# Side chains at the interface of a minibinder and a YchJ protein

The target was a YchJ family protein from Succinimonas, or possibly one domain of it.

Target sequence: MQKYDLSKCPCGSGRSYAECCAGLHNGTRQAETPLELLRGRYTAYALLNGDYIKASWHPDYCPNMPARLMVADYKKIKLTGLIVIREEITGDRGMVEYQARLRIGARFDCIHEIANYVKTEGKWYYTDGELVR

Starting binder sequence: NEIEEEKRILNKLQGVVEKEMAYVLVQKAQVIERMDESDDEEEEEEDAEILLPLVIAFHKLQQNFSKVRKMLRELDEQ

Predicted structure:
């Protein structure tokens, strides 16, 4: 039983997974904005795609751990919604503030992050962020 | 010099964060394996209650790691 109905991309864009994040994950297209990268990474966590999480993380900032461990928790976590609060782009730097809603069993919570991005050699990467309390 | 001393301190901090991440990873893995092996809904809910704060703690540790990396990168640019 699939945890997600991929006729709608988990990222909430309104497009199917095939038309939205699949191209980012299979490498046929690149994220053109920090927001697109956020959507790709959110969906990668949902679908347990650790390779995309690692590949989209700037190598100077990425923790040294196996890709599968970066997403292992999401076997037990349902991502139930992505809310984009704001995006700011200045040259090759970007920021997206977002909430990722999640469920584990009967428990609900959210991750509220101000996430930073850089564009290096024409590609956007996630670098770091801060959890809003 | 002061820059090299600061780099040394930050490298030590990176190591501490990495060790804490490894510890939390082990704790999370144990909970997840227990949930995979259980067919009792009450046990799964108890484990979900334990897992959730570990997930949040791990995200905070990842952010701390990235902050240390950012600080080291900024020192290299001076």
């Amino acid at each position: 039983m699939q945890k997600y109905d991929l006729s709608k991309c988990p990222c909430g864009s309104g497009r199917s997974y095939a038309e939205c994040c699949a191209g980012l994950h299979n490498g046929t297209r690149q994220a053109e904005t920090p927001l697109e990268l956020l959507r790709g990474r959110y969906t990668a966590y949902a679908l347990l795609n650790g390779d995309y999480i690692k590949a989209s993380w700037h190598p100077d900032y990425c923790p040294n751990m196996p890709a599968r461990l970066m997403v292992a928790d999401y076997k037990k976590i349902k991502l139930t919604g992505l809310i984009v609060i704001r995006e700011e782009i200045t040259g090759d730097r970007g920021m997206v503030e977002y909430q990722a809603r999640l469920r584990i069993g009967a428990r609900f919570d959210c991750i509220h992050e101000i996430a930073n991005y850089v564009k290096t050699e024409g590609k956007w990467y996630y670098t770091d962020g801060e959890l809003v309390r | 010099n002061e820059i090299e001393e600061e780099k040394r301190i930050l490298n030590k901090l990176q190591g501490v964060v990495e060790k804490e991440m490894a510890y939390v990873l082990v704790q999370k893995a144990q909970v997840i394996e227990r949930m995979d092996e259980s067919d009792d809904e009450e046990e799964e809910e108890e484990d979900a209650e334990i897992l959730l704060p570990l997930v949040i703690a791990f995200h905070k540790l990842q952010q701390n790691f990235s902050k240390v990396r950012k600080m080291l990168r900024e020192l290299d640019e001076q």

Every structure and binding outcome here came from computation, and nothing was measured.

## The target's I111 strand and the edges of the interface

The first candidate, I56F in the binder's second helix, was predicted to improve binding. The isoleucine had only grazed the target's I111 and L131, whereas the phenylalanine lay against the strand residues D109, C110 and I111. The ring's longer reach probably filled unused space, outweighing a lost contact between binder K60 and target L131. This candidate became the template, the best design so far and the base for further swaps.

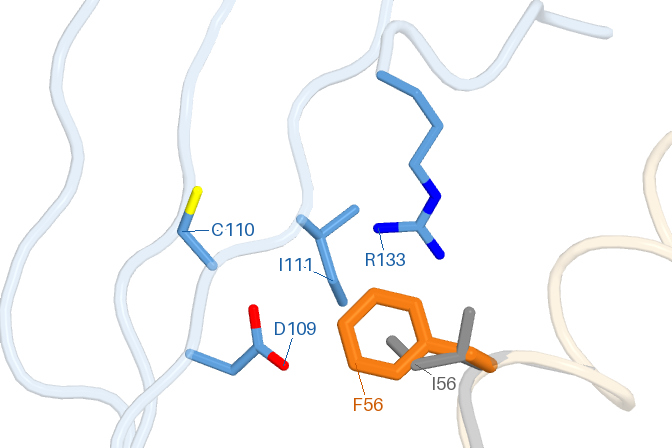
The I56F swap beside target D109, C110, I111 and R133, with the old side chain gray, the new one orange and target residues blue. These views use one predicted model apiece and draw its polar contacts as dashes; the description keeps to bonds found in a majority of the models.

Combining I32Q in the first helix with R73V in the second was predicted to impair binding severely. Binder I32 had rested on target K76, while glutamine instead formed a hydrogen bond to target D73. Binder R73 had made a salt bridge with target D60 and leaned on Y61, but valine merely touched D60. Either the lost nonpolar packing or the lost charge pair could have been responsible.

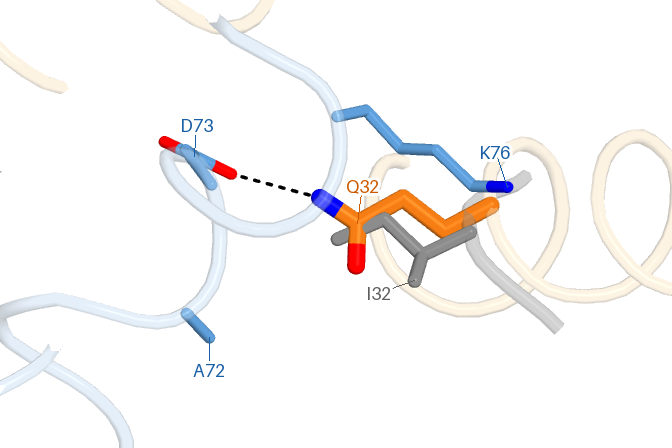
The I32Q swap with target A72, D73 and K76.

The pair E49W and K70Y, both in the second helix, left predicted binding about the same. Tryptophan still lay against target R107 but could not keep the glutamate's salt bridge. Tyrosine touched target Y61 as the lysine had, and binder F56 lost contact with target C110. The bridge to R107 thus seemed dispensable, at least with these aromatic residues present. The template was kept.

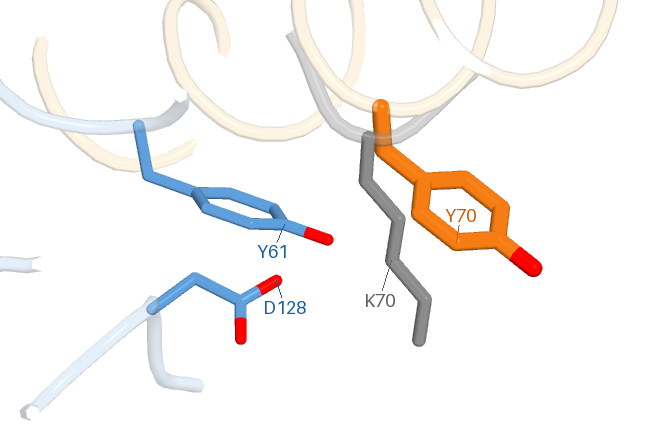
The K70Y swap with target Y61 and D128.

On its own, K70R made no appreciable difference to predicted binding. Arginine retained the contact with target Y61 and added a salt bridge to D128, yet the template was not displaced. Charge pairs exposed to water often contribute little, because both partners are already well solvated.

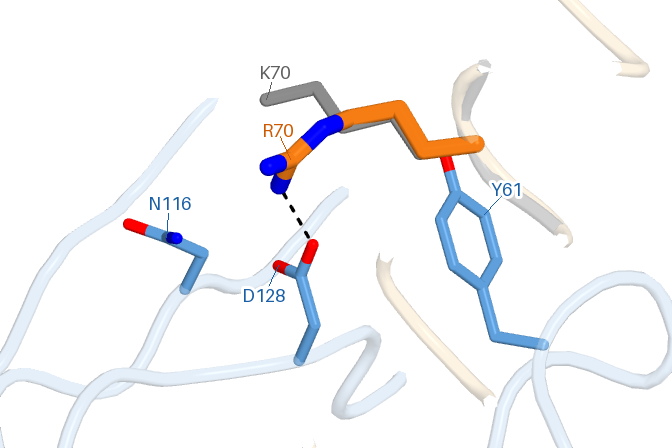
The K70R swap with target Y61, N116 and D128.

## The target's strands and loop from I104 to I111

A large loss of binding was predicted for A48E with F56W. Glutamate still met target I104, but placed a charge where a small nonpolar group had been. Tryptophan kept the phenylalanine's partners, reached target L131 and R133, and hydrogen-bonded to D109. Meanwhile binder E45 let go of target A106, and binder L52 of target D109. Extra bulk at either position may have disturbed the fit of the helix, so new contacts at one site were no guarantee of a better interface.

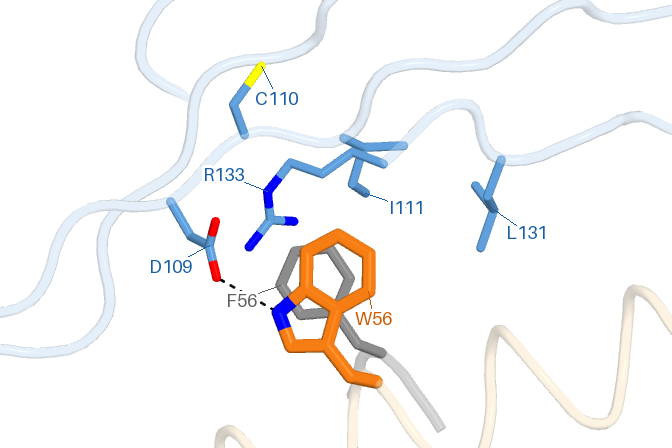
The F56W swap with target D109, C110, I111, L131 and R133.

Shortening an acidic side chain in the second helix, with E44D, left predicted binding essentially unchanged. Neither glutamate nor aspartate made a lasting contact with the target, so the swap had little to gain or lose.

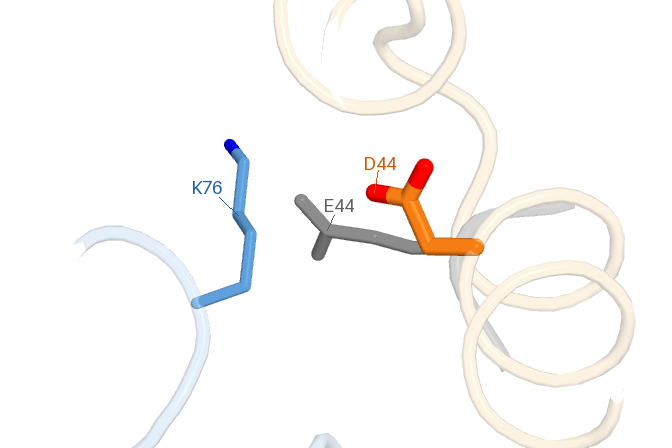
The E44D swap with target K76.

The candidate carrying M21F and E49N was predicted to impair binding greatly. In the first helix, phenylalanine sat on target P63 just as methionine had. Asparagine gave up the salt bridge with target R107 and hardly reached that residue, and binder R69 came away from target Y61. Since E49W had also removed the bridge, a likelier cost was the lost packing against R107 or a poor fit of the rigid ring at position 21. The two could not be separated.

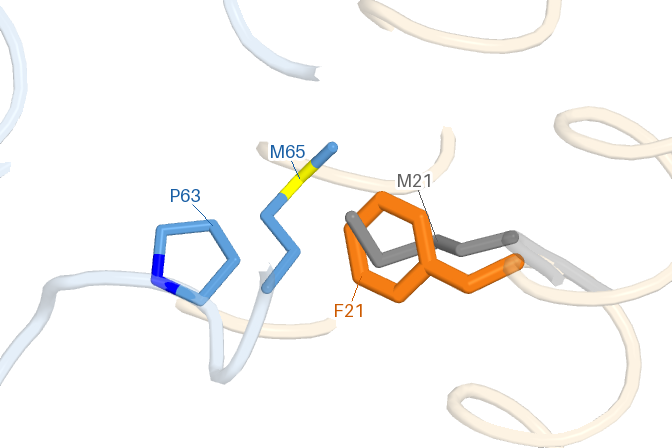
The M21F swap with target P63 and M65.

Reversing a charge with E44K had a negligible effect on predicted binding. Lysine, like glutamate, found no steady partner on the target. Together with E44D, this suggested that charge mattered little at binder position 44.

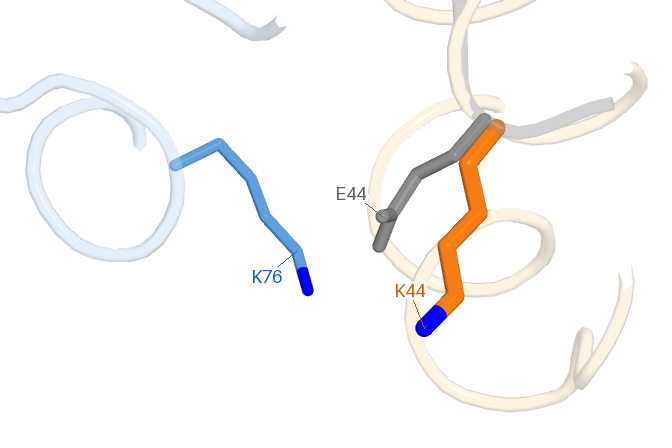
The E44K swap with target K76.

For E45L with A48P, the prediction was much weaker binding. Binder E45 had rested on the target's loop residue A106 and hydrogen-bonded to its backbone, and leucine did neither. Proline still touched target I104, but it lacks a backbone NH and tends to distort helices. Such a distortion might explain why binder L51 also lost target K76 and binder Q63 lost its packing on target L131, though neither swap was tested alone.

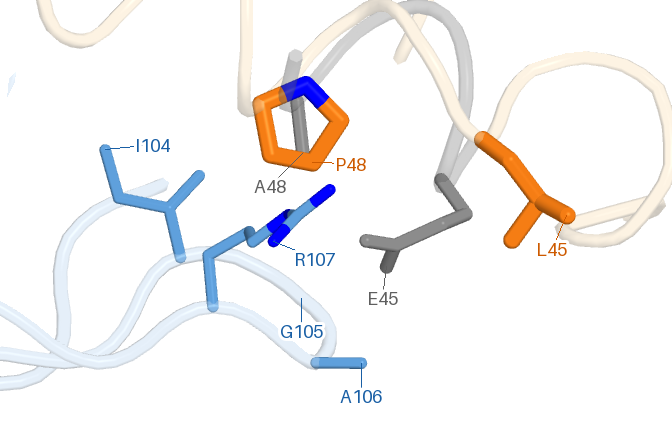
The A48P and E45L swaps with target I104, G105, A106 and R107.

Together, E44G and E45K were predicted to impair binding. Position 44 stayed clear of the target, and lysine at 45 lost both the packing and the hydrogen bond to A106. Far away, binder R73 gained packing on target D60. The earlier tolerance at 44 pointed toward E45K as the cause, but glycine can destabilize a helix and may have contributed.

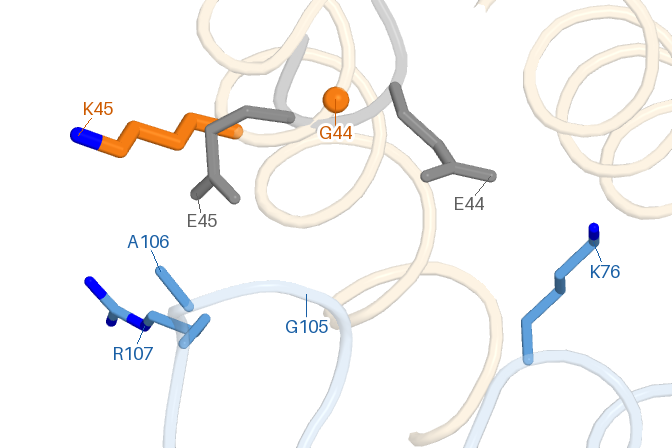
The E45K and E44G swaps with target K76, G105, A106 and R107.

The swaps L52E and F56L were predicted to impair binding sharply. Binder L52 had covered target I104, R107 and D109. Glutamate kept these neighbors and formed a salt bridge with R107, but brought its negative charge close to that of D109. Leucine at 56 only brushed D109, giving up the ring's hold on C110 and I111. Repulsion and lost packing were both plausible causes.

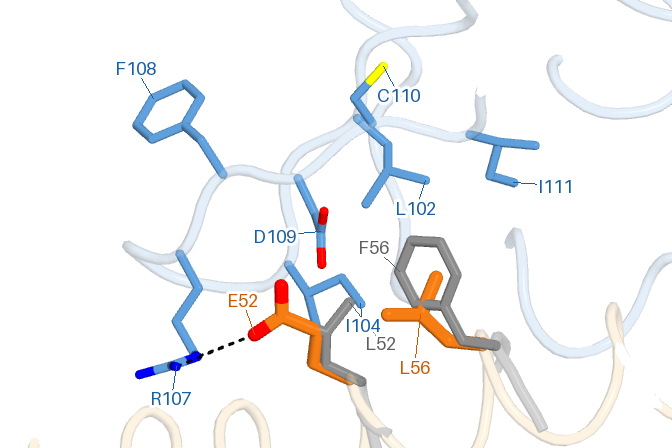
The L52E and F56L swaps with target I104, R107, D109, C110 and I111.

## The target's Y61 loop and the strand around G129

With A48D and F65Y, binding was predicted to be far poorer. Binder A48 had touched target I104, and binder F65 had lain on the target's loop residues C62 and P63. The candidate could not be placed reliably on the target, so its new contacts were unknown. Both swaps added polar groups at largely nonpolar contacts, which can be costly if they are shielded from water.

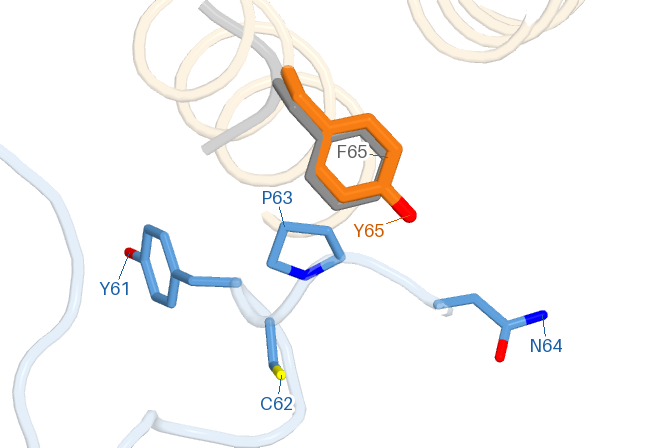
The F65Y swap with target Y61, C62, P63 and N64.

Pairing Q63M with S66G in the second helix was predicted to improve binding. The glutamine had hydrogen-bonded to target E113 and the backbone of L131, while packing along G129, E130 and L131. Methionine lost those bonds but packed on all four residues. The serine had bonded to the backbone of target Y61 and touched D128, whereas glycine scarcely met either. A flexible nonpolar chain may have suited the strand surface, or removing the serine may have eased crowding. Both swaps passed into the new template.

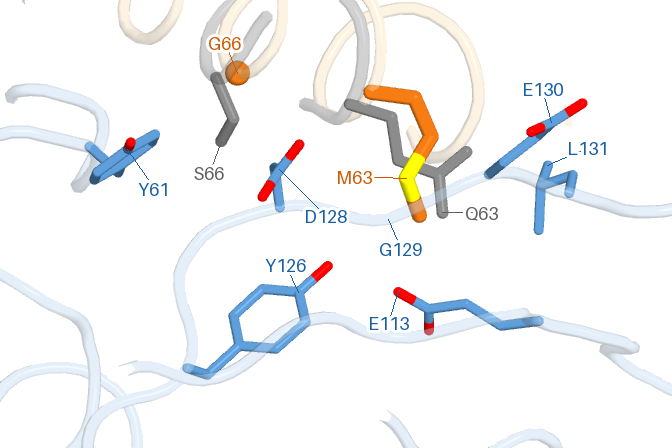
The Q63M and S66G swaps with target Y61, E113, D128, G129, E130 and L131.

On that template, I32Q with F65Y was predicted to impair binding heavily. Glutamine again traded packing on target K76 for a hydrogen bond to target D73. Tyrosine kept target C62 and P63 and added Y61. Elsewhere, binder H59 gained a hydrogen bond to target Y74, and binder L52 lost target R107. The contacts did not readily explain so large a drop. Each swap had now appeared in two poor candidates, but never alone.

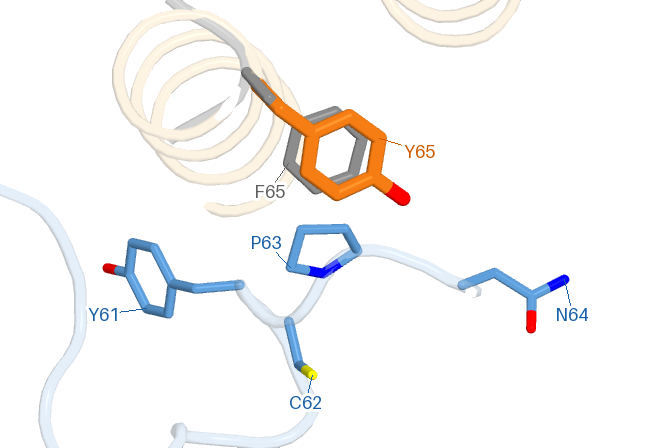
The F65Y swap with target Y61, C62, P63 and N64.

## The binder's second helix from E45 to K70

A steep decline in binding was predicted for E45F with L51W. Phenylalanine touched target R107 but lost the glutamate's salt bridge to it and its hold on A106. Binder L51 had rested on target K76 and I104, while tryptophan spread across D73, I77, L102, I104 and I111 and hydrogen-bonded to D73. The whole binder shifted: its E18 reached target P63 and N64, its M35 left target K76, and its L52 left target I104 and R107. The large ring may have forced this move, although the lost anchor at 45 could also have allowed it.

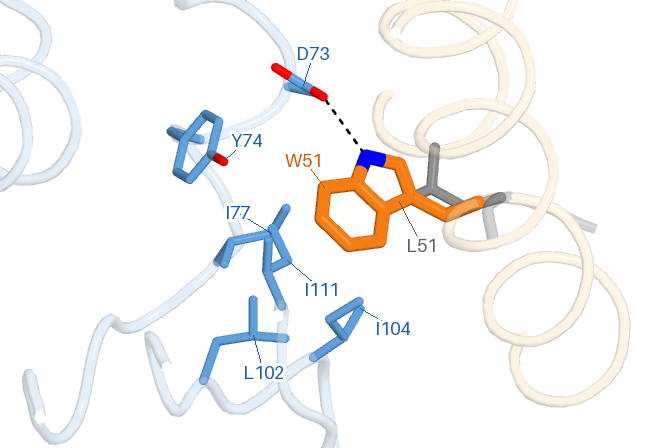
The L51W swap with target D73, Y74, I77, L102, I104 and I111, showing the old binder laid onto the new pose.

The candidate with H59L and K70R was predicted to improve binding, and it became the template. Leucine packed on target I111 as histidine had, but offered a wholly nonpolar surface. Arginine exchanged the lysine's contact with target Y61 for a salt bridge to D128, and binder Q62 settled against target W57. Because K70R alone had been neutral, H59L was the likelier source of the gain, though that comparison came from an earlier template.

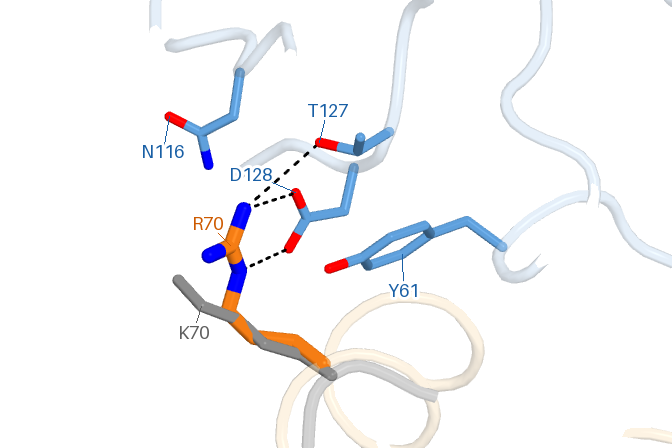
The K70R swap with target Y61, N116, T127 and D128.

## The whole interface

The best design carried I56F, H59L, Q63M, S66G and K70R. It was predicted to bind far better than the starting design, and its interface was modelled with confidence.

Final binder sequence: NEIEEEKRILNKLQGVVEKEMAYVLVQKAQVIERMDESDDEEEEEEDAEILLPLVFAFLKLQMNFGKVRRMLRELDEQ

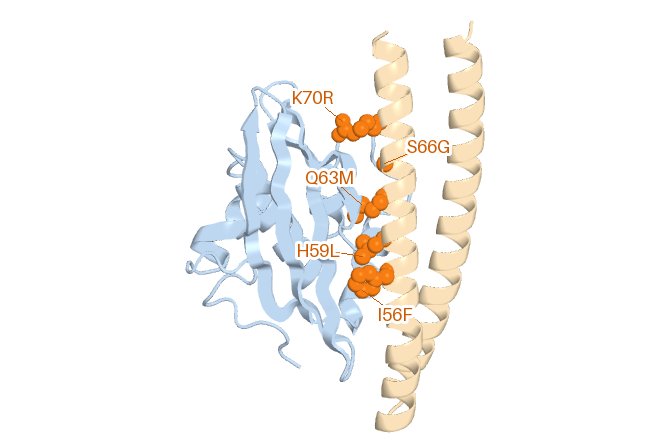
The final complex, with the target pale blue, the binder pale orange and the side chains that differ from the start as orange spheres.

The predictions favored nonpolar side chains along the binder's second helix, facing the target's strands. The clearest case was phenylalanine at 56, over target D109 to I111. The best design also placed leucine at 59 on target I111 and methionine at 63 on E113, G129 and L131, the latter alongside glycine at 66. Next to target I104, it retained a small alanine at 48 and leucines at 51 and 52.

Around this core, the predictions supported keeping binder E45 at the target's A106 backbone, I32 on target K76, M21 and F65 on target P63, and R73 paired with target D60. Position 49 seemed to need enough length to reach target R107. All of this evidence came from paired swaps and was therefore tentative. Position 44 accepted either charge, and position 70 accepted lysine, arginine or tyrosine.

Predicted binding was worse in candidates with acids at 48 or 52, proline at 48, tryptophan at 51 or 56, or more polar residues at 32 or 65. Overall, the predictions favored well-fitted nonpolar packing over added bulk, hydrogen bonds or salt bridges.